Minibinder design against D,D-heptose 1,7-bisphosphate phosphatase

The binder covers a surface of bacterial D,D-heptose 1,7-bisphosphate phosphatase made mostly of loops. A valine, a proline and a tyrosine form a nonpolar patch, with acidic side chains, arginines and backbone groups nearby. All structures and binding outcomes here come from computation, and none has been measured.

Target sequence: MIRPTAPGDRAVFLDKDGTLIDDVPYNVDPALIRLAAGAPEGLRSLHEAGFRLIVVSNQSGVARGLFPEGALGPVRARVEELLAEAGVTLSGFSYCPHHPGGSVPGYAERCDCRKPRPGMLLEAARAMGIDLGRSWLVGDILDDVEAGRLAGCRTVLIDNGNETEWDLTPGRQPHHRAADLSEAARVILGDDLGPIRTRPPEDLP

Starting binder, 76 residues: MKKLFKKLLKISNEGIEELLKEGNVEKIAPEFQKLHPVYRKMVAIANSEEVKEWLKEDFKKFEKKYKKVKQWLKRQ

From the binder's second helix, V25, A29, F32, Q33 and H36 meet the target's V24, P25 and Y26 patch. From its third helix, K70 and L73 join them, while K74 and R75 pair with target acids. The backbone of the binder's last residue, Q76, hydrogen bonds to target S60, R64 and H99. This design is the first lead, and each candidate mutates the current lead.

1. With V to Q at position 25, H to M at position 36 and R to N at position 75, the candidate underperforms in silico by a wide margin. In the current lead, binder V25 rests against target Y26 and R64, binder H36 touches target V24, and binder R75 forms a salt bridge with target E165. The candidate has no reliable placement on the target. A polar group at 25 or the missing charge at 75 could be responsible, but the three mutations cannot be separated.

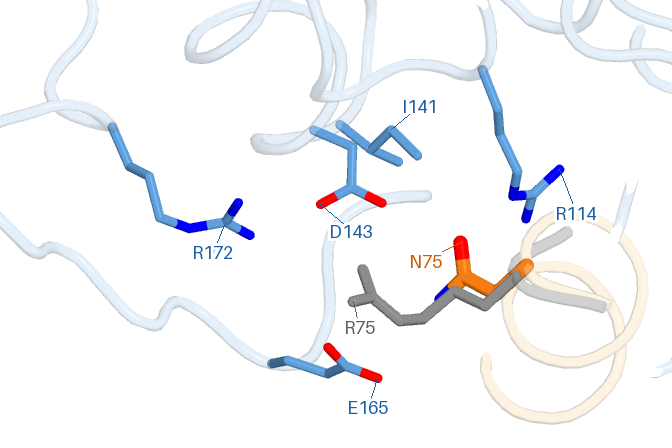
R to N at position 75 near target R114 and E165, with the old side chain gray, the new one orange and target residues blue. Each close-up shows one of several predicted models, with close polar atoms joined by dashes; a bond that most other predictions lack is treated as absent in the text.

2. I to T at position 28 and Q to R at position 71 leave performance about level, and neither is kept. Position 28 has no stable target contact with either residue. Binder R71 retains the glutamine's contact with target T164, reaches target N162 and hydrogen bonds to the backbone of target G161. The extra reach brings no evident benefit.

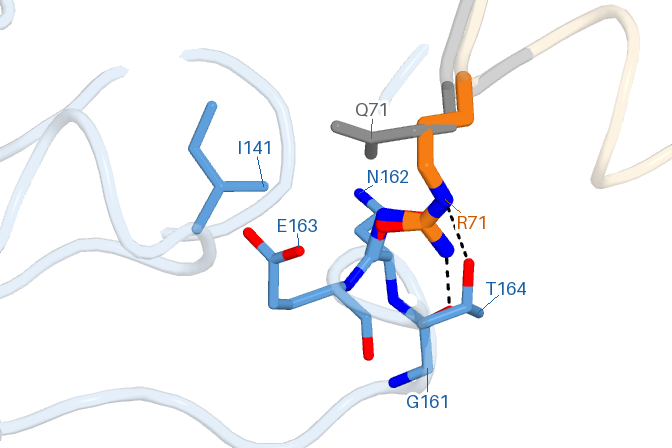
Q to R at position 71, beside target G161, N162 and T164.

3. The candidate carrying E to K at position 26, R to D at position 40 and A to E at position 46 underperforms the current lead. Binder residue 26 touches target L66 with either charge. Binder D40 removes a positive charge from beside target R34, position 46 stays out of contact, and binder A29 gains target L66. These contacts do not explain the decline.

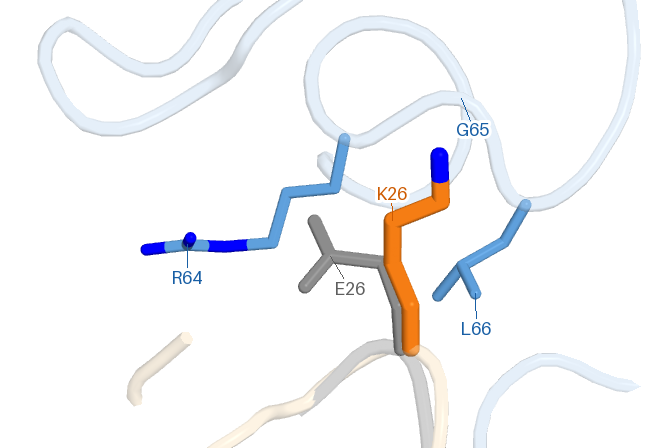
E to K at position 26, with target R64, G65 and L66.

4. Combining V to R at position 25 with R to A at position 40 gives a candidate that greatly underperforms in silico. No dependable binding arrangement emerges. Alanine would relieve the repulsion from target R34, but arginine replaces a compact nonpolar contact with a long, positive side chain beside target R64, a plausible source of trouble.

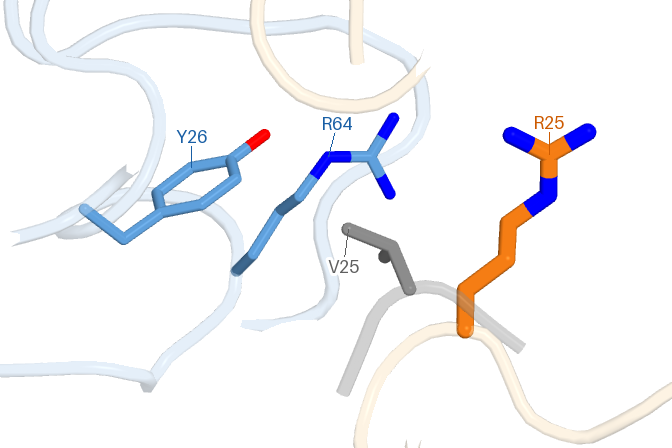
V to R at position 25, with the candidate overlaid on the earlier pose beside target Y26 and R64.

5. R to M at position 40 and K to F at position 70 roughly match the current lead, which stays. Binder F70 lies against target D23 and P25 as the lysine does, and the like-charge pairing at 40 disappears. Binder A29 and P30 gain target L66, and binder E26 hydrogen bonds to target S103, but binder K74 loses its salt bridge to target D15. Gains and losses may cancel.

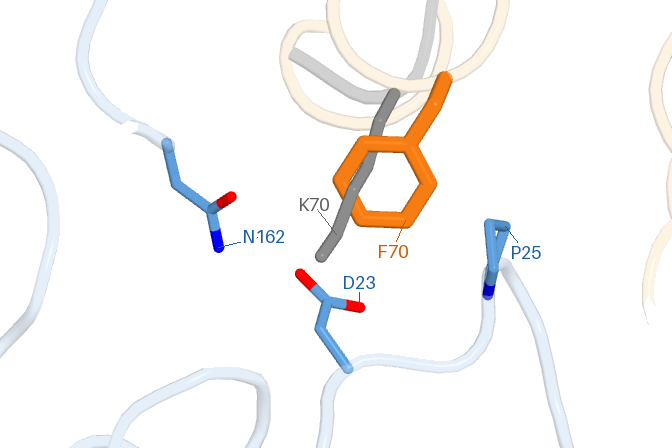
K to F at position 70, near target D23, P25 and N162.

6. After V to M at position 25 and R to H at position 40, the design underperforms heavily. It cannot be placed on the target with confidence. Methionine is nonpolar, so if position 25 is the cause, hydrophobicity alone is insufficient: the site against target Y26 and R64 may need valine's short, branched shape.

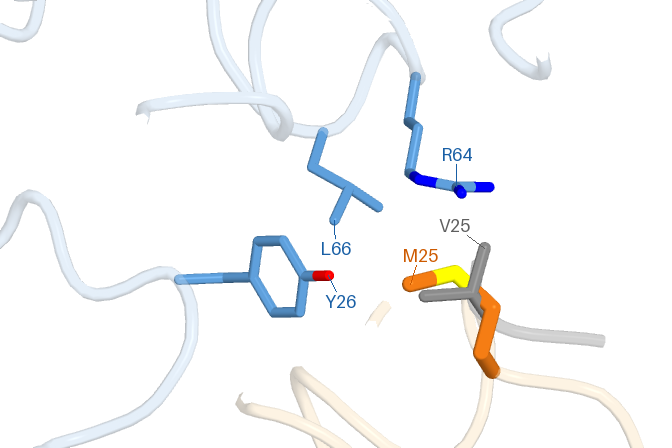
V to M at position 25, with target Y26, R64 and L66.

7. This candidate has P to K at position 37, R to Q at position 40, Q to L at position 71 and L to Y at position 73. It outperforms in silico and becomes the current lead. Binder L71 extends beyond target T164 to I141 and E165, giving the target's isoleucine a nonpolar partner. Binder Y73 keeps a backbone hydrogen bond to target Y26 but loses the leucine's packing. Binder K37 and Q40 make no lasting contact, though removing a proline may steady the helix and glutamine ends the repulsion from target R34. Binder H36 also gains a hydrogen bond to the target D23 backbone. Credit belongs to the set.

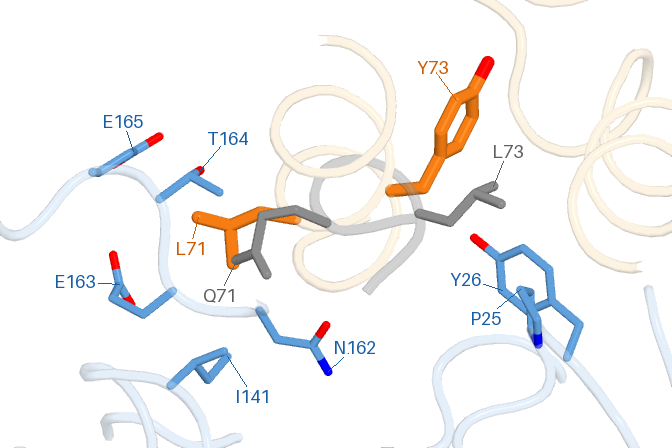
Q to L at position 71 and L to Y at position 73, with target P25, Y26, I141, T164 and E165.

8. H to Y at position 36, V to L at position 43, K to Q at position 70 and L to R at position 71 together underperform and are dropped. The binder shifts. Its Y36 hydrogen bonds to target D22 in place of the D23 backbone, and its Q70 loses the salt bridge to target D23, only grazing target Y26. Binder R71 keeps target E165 but gives up I141 and T164, while position 43 remains out of contact. The reduced contact along the third helix may account for the result.

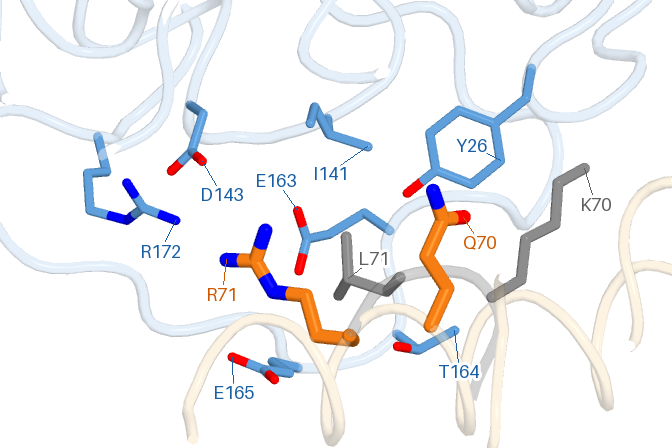
L to R at position 71 and K to Q at position 70, with target Y26, I141, T164 and E165.

9. With K to R at position 67, K to Q at position 70 and Y to L at position 73, the candidate outperforms the current lead and replaces it. The pose moves here too. Binder R67 keeps a hydrogen bond to the target N160 backbone and adds the G161 backbone and N162, as suits arginine's several donor groups. Binder Q70 trades the salt bridge to target D23 for a bond to its backbone and touches target P25. Restored binder L73 again nestles against target P25 and Y26, and binder K37 pairs with target D29. Since Q70 also appears in candidate 8, its value may depend on its neighbours.

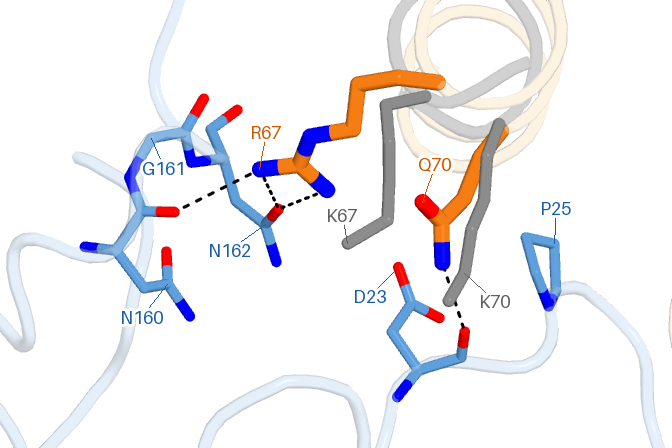
K to R at position 67 and K to Q at position 70 near target D23, P25, N160, G161 and N162, with the old binder overlaid on the new pose.

10. Performance is essentially unchanged by I to T at position 28, L to A at position 35 and K to P at position 52, so the current lead stands. None of these positions holds a target contact before or after. The binder appears to tolerate smaller side chains at these second-helix sites together with a proline in the following loop.

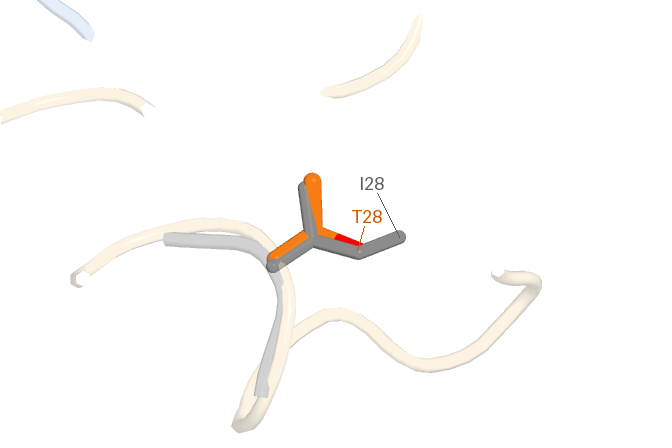
I to T at position 28, with no target residue near enough to draw.

11. E to K at position 18, I to T at position 28 and K to P at position 52 also come out about even and are not retained. The charge reversal sits in the binder's first helix and, like the other two mutations, neither makes nor breaks a persistent target contact.

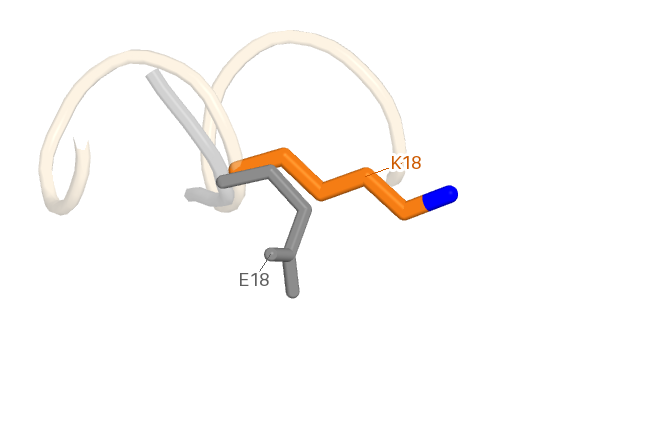
E to K at position 18, with no target residue within drawing range.

12. The candidate with V to W at position 25, R to K at position 67 and Q to E at position 76 underperforms severely in silico. Binder W25 still meets target Y26 and R64, and the backbone of binder E76 still bonds to target R64 and H99. Binder K67 keeps target N162 but loses the N160 and G161 backbone bonds. Binder H36 and K37 leave target L32, and the salt bridge to target D29 breaks, although the third helix gains some packing. The bulky tryptophan may displace the second helix, but its effect is not isolated.

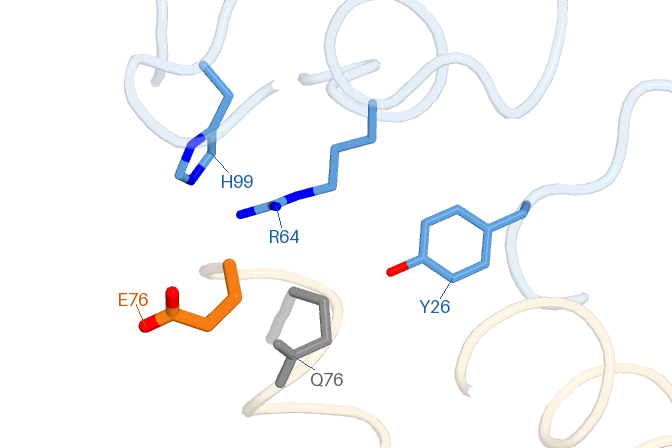
Q to E at position 76, with target Y26, R64 and H99.

13. Q to N at position 70, L to F at position 73 and Q to F at position 76 yield a design that underperforms the current lead. Binder N70 and F73 keep the same partners as before. The backbone of binder F76 bonds to target S60 instead of R64 and H99, while the residue leans against target R64. That rearrangement, or a poorer fit of the aromatic rings, may be the cost.

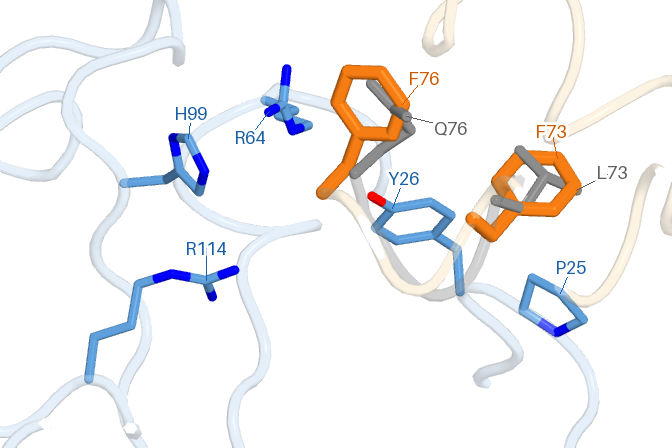
Q to F at position 76 and L to F at position 73, with target P25, Y26, R64 and H99.

14. Given I to T at position 28, L to A at position 35 and V to K at position 38, the candidate outperforms in silico and takes over as the current lead. No old or new residue engages the target steadily, so contacts offer no explanation. Candidate 10 shares the first two mutations, which hints at a role for binder K38, though that candidate also differs at position 52.

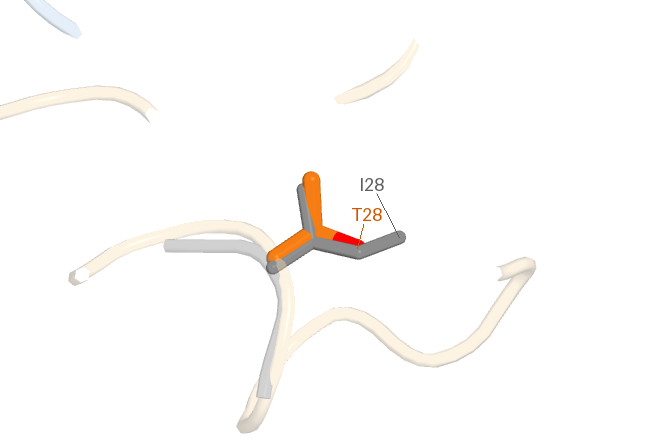
I to T at position 28, with no target residue close enough to show.

15. Q to I at position 33 and K to M at position 37 together outperform the current lead, and both are kept. Binder I33 gives up hydrogen bonds to the backbone of target P25 and Y26 and sits against target N27. Binder M37 loses the salt bridge to target D29 but stays on target L32, a natural partner for methionine. Binder P30 gains target L66. Nonpolar packing may be worth more here than polar bonds that compete with water.

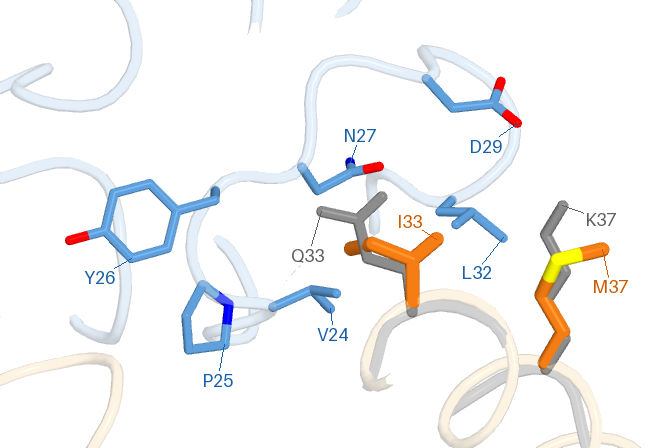
Q to I at position 33 and K to M at position 37, with target P25, Y26, N27, D29 and L32.

Candidate 15 is the best design overall, carrying forward the changes from candidates 7, 9, 14 and 15, with position 73 back at leucine. It far outperforms the starting binder in silico, and its interface is predicted with confidence.

Final sequence: MKKLFKKLLKISNEGIEELLKEGNVEKTAPEFIKAHMKYQKMVAIANSEEVKEWLKEDFKKFEKKYRKVQLWLKRQ

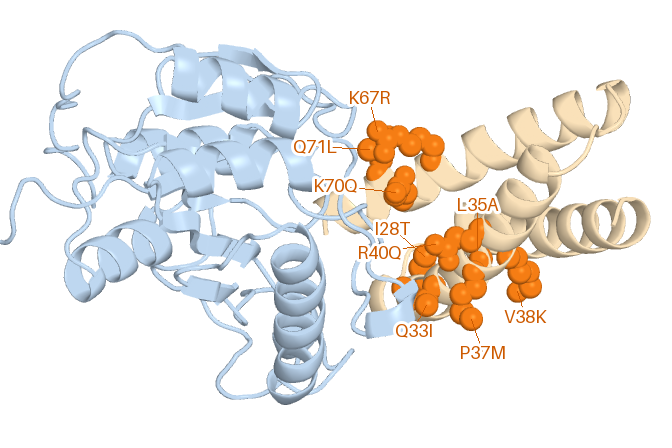
The final complex, with the target pale blue, the binder pale orange and side chains that differ from the start as orange spheres.

On the binder's second helix, the predictions favor largely nonpolar coverage. Compact V25 and A29 sit against target Y26, F32 against target P25, I33 against target N27, and H36 and M37 against target L32. Binder E26 adds a salt bridge to target R64, and position 40 is neutral.

On the third helix, they favor leucines set among hydrogen bond donors and positive charges. Binder L71 covers target N162 and T164, and binder L73 covers target P25 and Y26. Binder R67 and Q70 bond to the target's loop backbones, binder K74 pairs with target D23 and D140, and binder R75 pairs with target E165. The backbone of binder Q76 holds target R64 and H99.

The clearest thing to avoid is a larger side chain at binder position 25, since every candidate with one greatly underperforms. With less support, the predictions also disfavor losing the charge at 75 or placing phenylalanines at both 73 and 76. Every mutation here comes with others, so these preferences for single positions remain inferences.